A tryptophan on a loop of barstar, the barnase inhibitor from Nocardioides, offered a broad aromatic surface at the site studied here, flanked by a short helical stretch and a glycine-rich loop. The binder was a 117-residue nanobody, numbered sequentially along its chain rather than by an antibody scheme. All structures and binding outcomes below were computed, not measured.

Target sequence: MSGLEALLDGLLAPGVHRLHPSYDVGGLRPVVEHAGWRWAHLDGWTRETKGEVLHGLGEVLGFPEHYGRNLDALADCLDDICDATVLVWEGWGAFAVTDEPTFAVVVEILRRRTGRKGAAAFSVLLTGAGLDLALPELD

Starting nanobody: QVQLVESGGGLVQAGDSLRLSCAASGRTLSTYAEGWFRQAPGKERERVASIRISDGSTDYADSVKGRFTISRDNAKRTLYLQMNTLKPEDTAVYYCAALFVGEGWYWGQGTQVTVSS

Predicted structure:
Amino acid sequence: MSGLEALLDGLLAPGVHRLHPSYDVGGLRPVVEHAGWRWAHLDGWTRETKGEVLHGLGEVLGFPEHYGRNLDALADCLDDICDATVLVWEGWGAFAVTDEPTFAVVVEILRRRTGRKGAAAFSVLLTGAGLDLALPELD
Amino acid sequence: QVQLVESGGGLVQAGDSLRLSCAASGRTLSTYAEGWFRQAPGKERERVASIRISDGSTDYADSVKGRFTISRDNAKRTLYLQMNTLKPEDTAVYYCAALFVGEGWYWGQGTQVTVSS
């Protein structure tokens, strides 16, 4: 059983993880959706600013059109997610390298949401080039 | 400060190969990664391939895996994209890019690749 399969089956707690490079991101959507999770994919390769990342997150997670695209609004909209959701953030290194302090705040907001008890499951997978983070890895 | 100049684009037939080159000049300190991106008419710019400078690790778009290879010649400060088994869907302007710590992406002017059926 892969780490991703264990996560989707509820054997691992939701969280923010680095995805082992052996995973083929292009093949993940059917696996995620078959397990009953909503697939959200953020293409972060050209998203290097806070505004671009917050906009992209709102798009892929389906936030309302009036989403304010600030850190408080991100936290509020994440709380409203009612379906089990996997967010795959590909190319996260562009933002992390360009604006590390804001990246750290965004990751902490995401992490807090993944740990919310009584809410729909929410997990984040970081893939592609990026910083060496002290995050668990799914292999 | 930094200049990125692409070359090697052109018009080719489906199934052909091309090799793109990107010559970098000027500043190289704080470069985190280099890559190739492409933009077809009416579409957003998308990542094709990237290489992390510190360890040479590479990443590819799913649509090009197995067909394209990114490589770097450190001595010449030149980034390459070897494109094999080209398809009409690969038609785009191809951009060389360098990601600088704390500054973001710097882009070349682009080179056109056109693949006819």

In the starting model, the nanobody's Phe37, Arg47, Ser50 and Asp59 surrounded that tryptophan, the target's Trp45, and Arg47 also formed a salt bridge with the target's Glu90. CDR3 lay against the target's Val97, while CDR1 and CDR2 reached the loop around its Gly130. This design served as the first lead.

## Mutant 1: G104R

Gly104, in the nanobody's CDR3, only grazed the target's Glu48 and Thr98. Swapping it for arginine was predicted to impair binding severely. No reliable bound arrangement emerged. A positive charge might have suited Glu48, but the long side chain probably had no room where the loop approached the target.

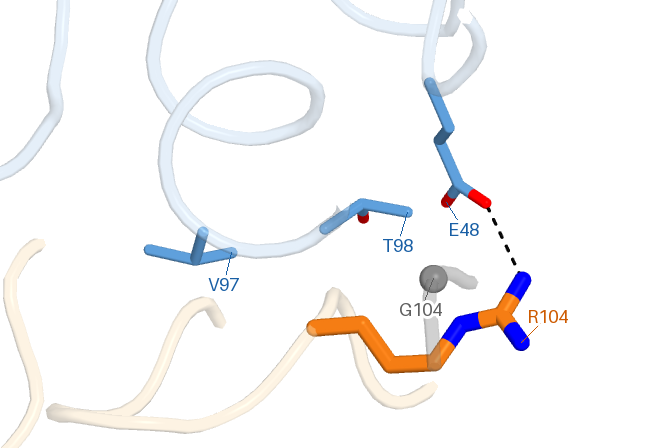
G104R near the target's Glu48, Val97 and Thr98, with the old side chain in gray, the new one in orange and target residues in blue. Here and below, any dashes link polar atoms that lie close in one sampled model; the text follows the consensus of the predictions, so the two can differ.

## Mutant 2: W105L

The neighboring CDR3 residue, Trp105, hydrogen-bonded to the backbone of the target's Trp45 and used its own backbone to bond with Glu48. The leucine mutant scored far below the current lead, and its placement on the target was uncertain. Leucine lacks both the broad indole ring and its NH donor, so the swap likely removed an anchor for the loop.

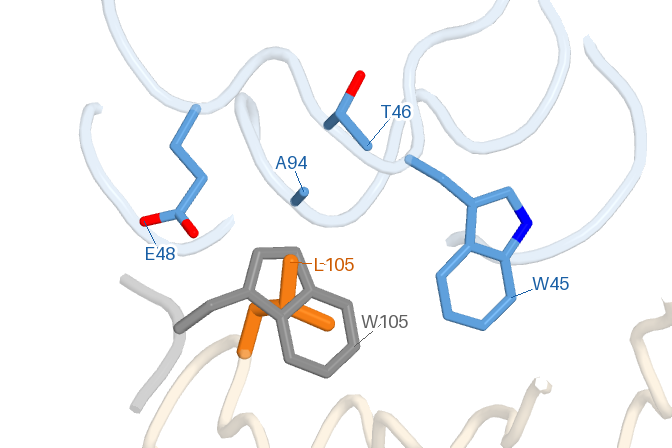
W105L beside the target's Trp45, Thr46, Glu48 and Ala94.

## Mutant 3: G104E

This swap put glutamate in place of the nanobody's Gly104, which lightly brushed the target's Glu48 and Thr98. Predicted binding was greatly impaired, with no dependable docking. Repulsion from Glu48 may have contributed, but since both charges had fared badly, crowding or a need for glycine's backbone flexibility was the simpler explanation.

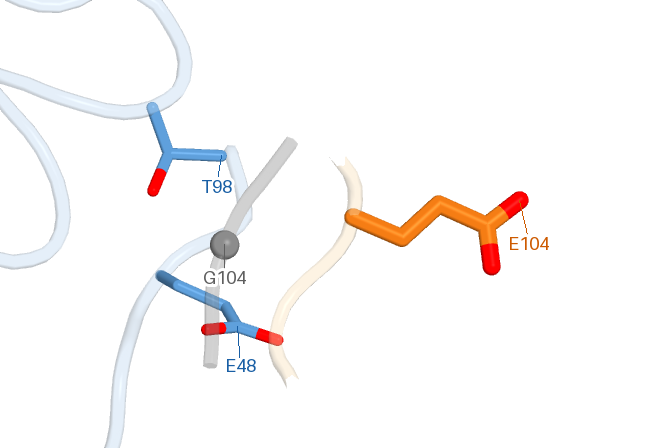
G104E overlaid on the lead's pose, with the target's Glu48 and Thr98.

## Mutant 4: Y32N

In CDR1, Tyr32 rested against the target's Val97, Gly130 and Leu131 and hydrogen-bonded to the Gly130 backbone. Replacing it with asparagine was predicted to improve binding, and the mutant became the current lead.

Asn32 retained only the Val97 contact, while the nanobody's Leu99 gained one with the target's Ala94. The swap may have let CDR3 settle closer to the helix, although the contacts alone did not explain the gain.

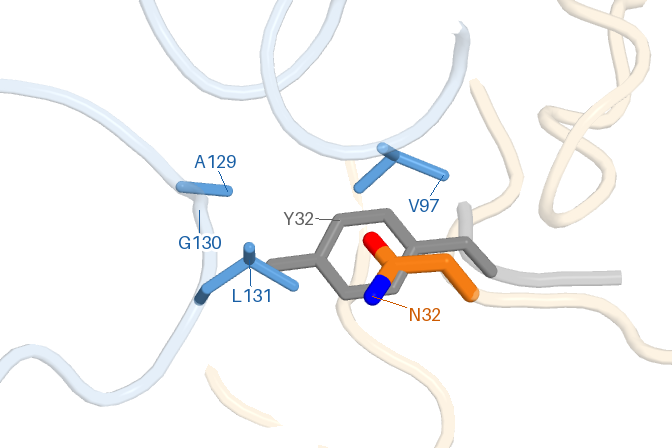
Y32N among the target's Val97, Ala129, Gly130 and Leu131.

## Mutant 5: L99M

Leu99 of CDR3, now nestled against the target's Ala94 and Val97, was swapped for methionine. The result scored far below the current lead.

Met99 kept both contacts and reached Gly93 too, but the interface shifted around it. The nanobody's Asn32 moved from Val97 to Leu131, its Val101 also lost Val97, and its Asp62 lost a hydrogen bond to the backbone of the target's Gly26. New packing between the nanobody's Trp105 and the target's Trp45 did not compensate. The longer, unbranched side chain apparently disturbed its neighbors' fit.

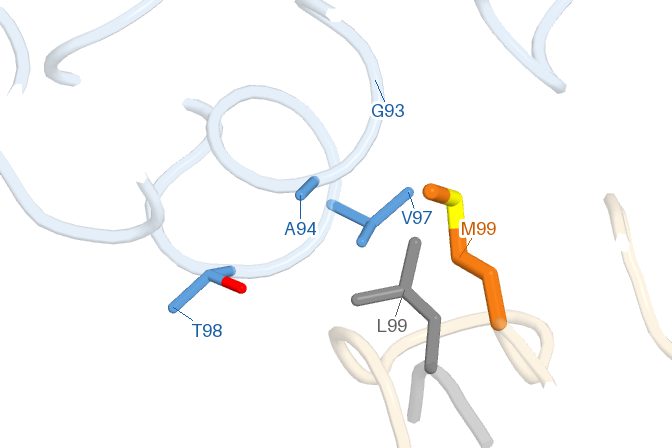
L99M against the target's Gly93, Ala94, Val97 and Thr98.

## Mutant 6: N32L

The nanobody's Asn32, which touched the target's Val97, was changed to the similarly sized but nonpolar leucine. This was predicted to impair binding.

Leu32 contacted Val97 and Gly130, and Leu99 picked up the target's Gly93. However, the nanobody lost the salt bridge from its Arg52 to Asp132, the packing of its Asp59 on Trp45, and the bond from its Asp62 to Gly26. Extra local packing seemed to come at the expense of interactions farther away.

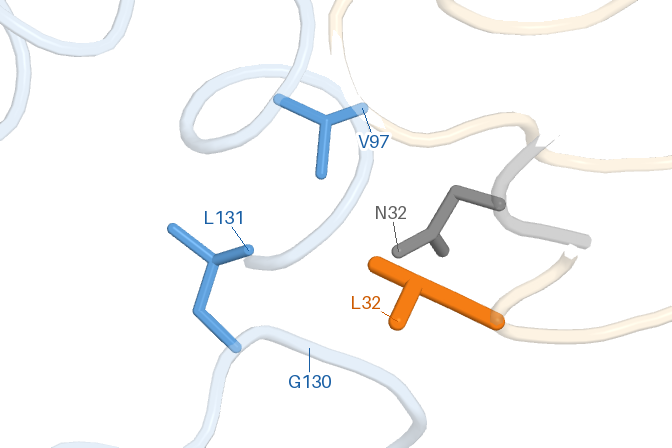
N32L near the target's Val97, Gly130 and Leu131.

## Mutant 7: A33M

Ala33 in CDR1 had no persistent contact with the target. With methionine there, the mutant scored above the current lead and took its place, carrying Y32N along.

Met33 reached the target's Trp45 and Ala129, while the nanobody's Asp59 left Trp45. A flexible, nonpolar side chain plausibly filled space that alanine had left empty, and made a better partner for the indole ring than a carboxylate did.

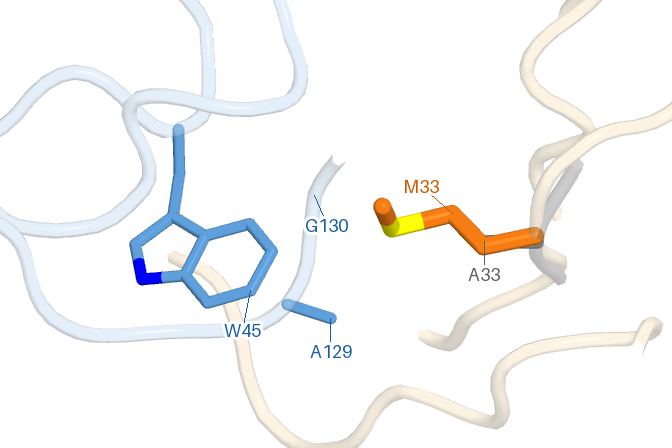
A33M with the target's Trp45, Ala129 and Gly130.

## Mutant 8: L99R

Arginine was substituted for the nanobody's Leu99, which sat on the target's Ala94 and Val97. The swap was predicted to impair binding sharply, and the complex could not be modelled with confidence. That nonpolar patch probably offered neither space for a long side chain nor a partner for its charge.

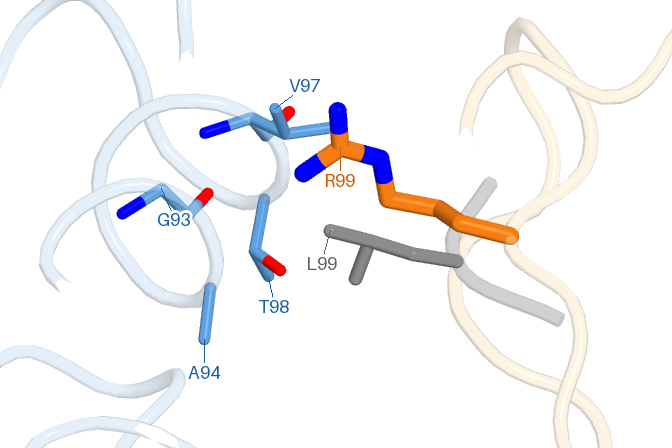
L99R overlaid on the lead's pose, with the target's Gly93, Ala94, Val97 and Thr98.

## Mutant 9: L99I

Isoleucine was next to replace Leu99 at its contact with the target's Ala94 and Val97. Despite having the same atoms, this mutant scored far below the current lead and had no well-defined binding mode. Isoleucine branches one carbon nearer the backbone. Together with the methionine result, this suggested that the position needed leucine's particular shape as well as its hydrophobicity.

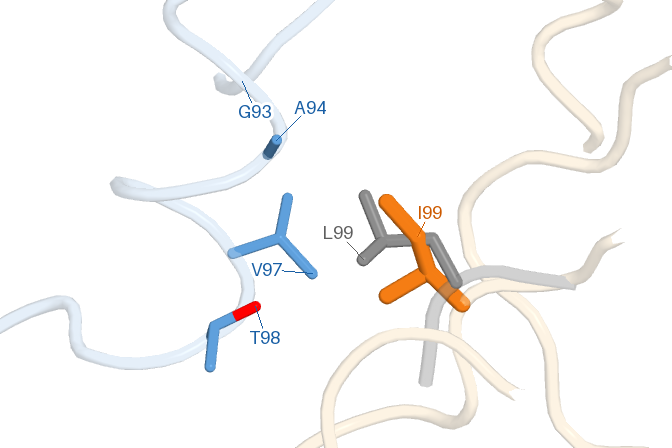
L99I overlaid on the lead's pose, with the target's Gly93, Ala94, Val97 and Thr98.

## Mutant 10: V101Y

The nanobody's Val101, in CDR3, leaned on the target's Val97 and was swapped for tyrosine. Binding was predicted to improve, so V101Y joined Y32N and A33M in the current lead.

Tyr101 kept the Val97 contact, and the nanobody's Asn32 gained a hydrogen bond to the backbone of the target's Gly130. The ring may have covered Val97 more fully and helped position CDR1.

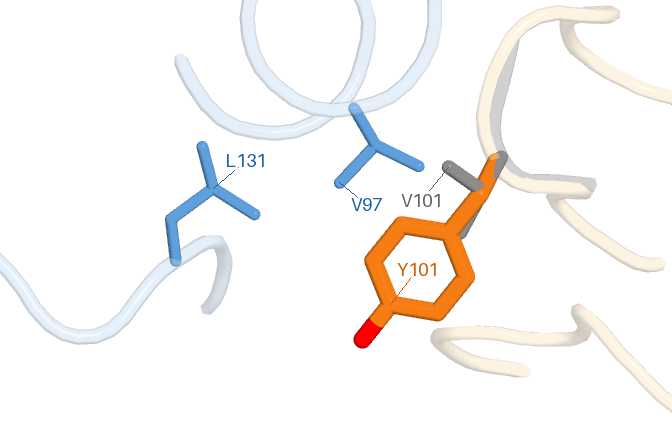
V101Y beside the target's Val97 and Leu131.

## Mutant 11: N32F

By now the nanobody's Asn32 both touched the target's Val97 and bonded to the Gly130 backbone. A phenylalanine mutant scored about level with the current lead, which was retained.

Phe32 could not make the hydrogen bond but lay across Val97, Ala129 and Gly130. Broader packing appeared to offset the lost bond, which also argued against a simple size limit at this position.

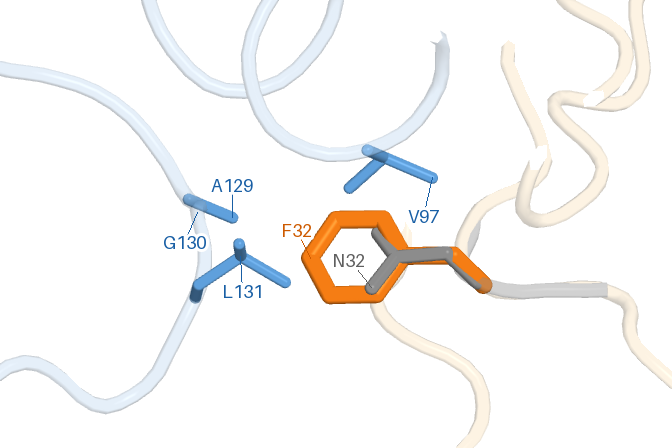
N32F among the target's Val97, Ala129, Gly130 and Leu131.

## Mutant 12: N32H

Histidine was then tried in place of Asn32, with the same Val97 contact and Gly130 hydrogen bond at stake. It scored below the current lead. His32 touched only the target's Val97, so it seemed to give up asparagine's bond without gaining phenylalanine's wider coverage.

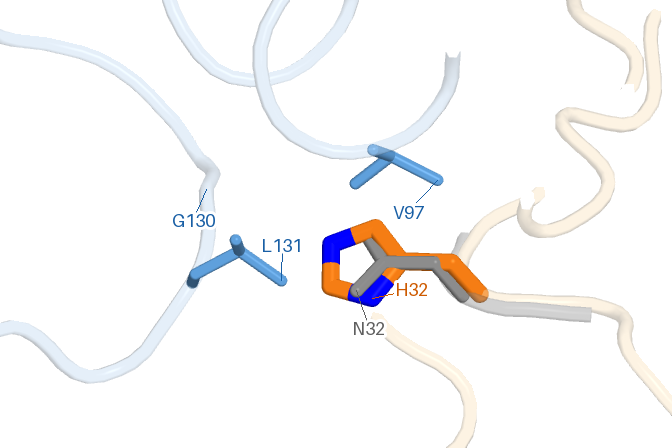
N32H near the target's Val97, Gly130 and Leu131.

## Mutant 13: G102A

Gly102 of CDR3 formed a main-chain hydrogen bond with the main chain of the target's Val97. Adding a methyl group by swapping to alanine was predicted to impair binding drastically. No trustworthy complex was found. Alanine can make the same bond in principle, so the likely problem was a clash at close range or a backbone conformation that favors glycine.

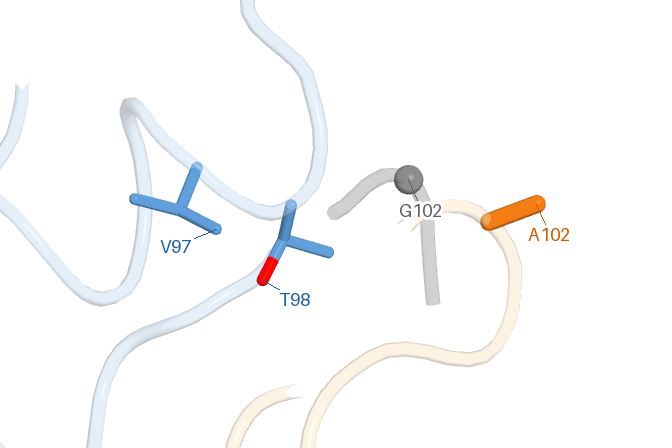
G102A overlaid on the lead's pose, with the target's Val97 and Thr98.

## Mutant 14: S57Y

Ser57, in CDR2, did not consistently touch the target. Changing it to tyrosine left predicted binding essentially unchanged, and the swap was not kept. Tyr57 reached the target's Pro21, but this contact at the rim probably buried too little surface to matter.

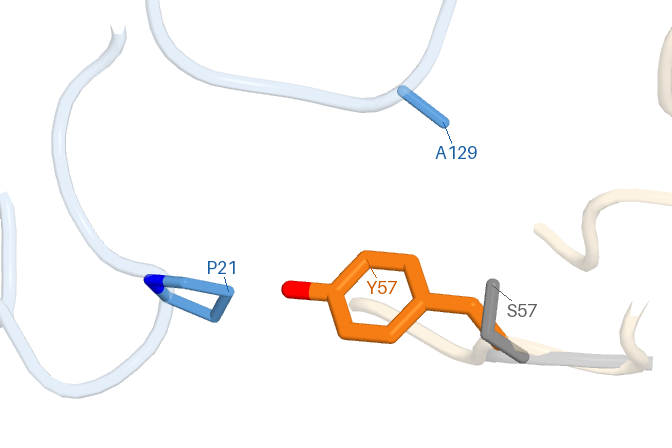
S57Y with the target's Pro21 and Ala129.

## Mutant 15: N32L

Leucine again replaced the nanobody's Asn32, this time with Met33 and Tyr101 present and with Asn32 bonded to the target's Gly130 as well as touching Val97. The mutant scored far below the current lead.

Leu32 packed against Val97 and Gly130 without the hydrogen bond, and the nanobody's Tyr101 gained a bond to the target's Glu100. The penalty exceeded that of the earlier leucine swap, perhaps because asparagine now had more to lose. Since phenylalanine had been tolerated without that bond, shape probably mattered too.

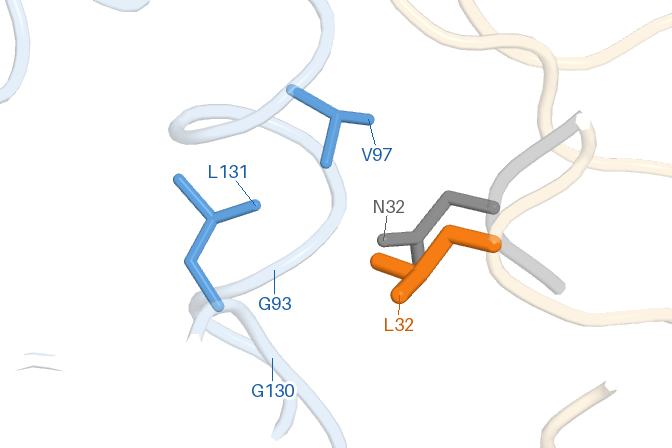
N32L among the target's Gly93, Val97, Gly130 and Leu131.

## Mutant 16: G104V

In the current lead, the backbone of Gly104 hydrogen-bonded to the target's Thr98. A swap to valine was predicted to impair binding heavily, leaving no credible bound structure. Positive, negative and nonpolar replacements had now all fared alike, pointing to a need for glycine's small size or flexibility.

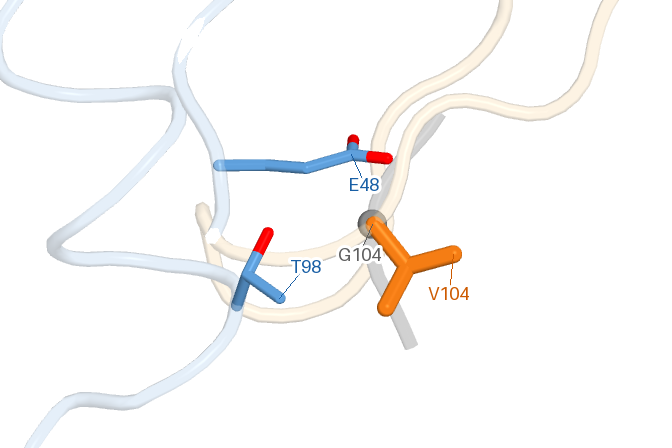
G104V overlaid on the lead's pose, with the target's Glu48 and Thr98.

## The resulting design

The best design was mutant 10, which combined Y32N, A33M and V101Y. It scored far above the starting nanobody, and its interface was predicted with confidence.

Final nanobody: QVQLVESGGGLVQAGDSLRLSCAASGRTLSTNMEGWFRQAPGKERERVASIRISDGSTDYADSVKGRFTISRDNAKRTLYLQMNTLKPEDTAVYYCAALFYGEGWYWGQGTQVTVSS

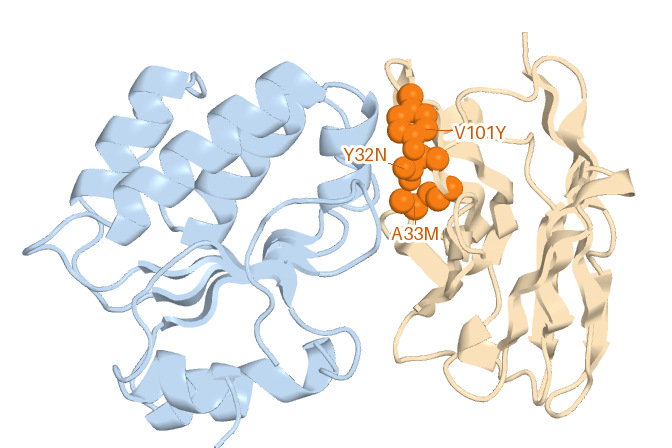
The whole final complex, with the target in pale blue, the nanobody in pale orange and the side chains that differ from the start as orange spheres.

## What the predictions favored

The target's Trp45 and Val97 were the two centers of the modelled interface. Around Trp45, the predictions favored a nonpolar side chain long enough to reach it, supplied by the nanobody's Met33 alongside Phe37, and a tryptophan at position 105 to bond with the target's backbone. Around Val97, they favored leucine specifically at nanobody position 99, tyrosine over valine at 101, and glycines at 102 and 104, where the CDR3 backbone bonded directly to the target's helix. At position 32, asparagine bonding to the target's Gly130 did well, and phenylalanine was about its equal.

The nanobody's Arg47 and Arg52 paired with the target's Glu90 and Asp132, and its Asp62 bonded to the Gly26 backbone despite lying near the like-charged Asp24. None of these three was swapped, so their contributions remained untested.

The predictions argued against adding side chains at 102 or 104, replacing Trp105 with leucine, altering the shape or charge of Leu99, and placing leucine or histidine at 32, where the original tyrosine had also scored below asparagine. Added contacts alone were a poor guide, and the favored swaps were those that left the close fit of CDR3 intact.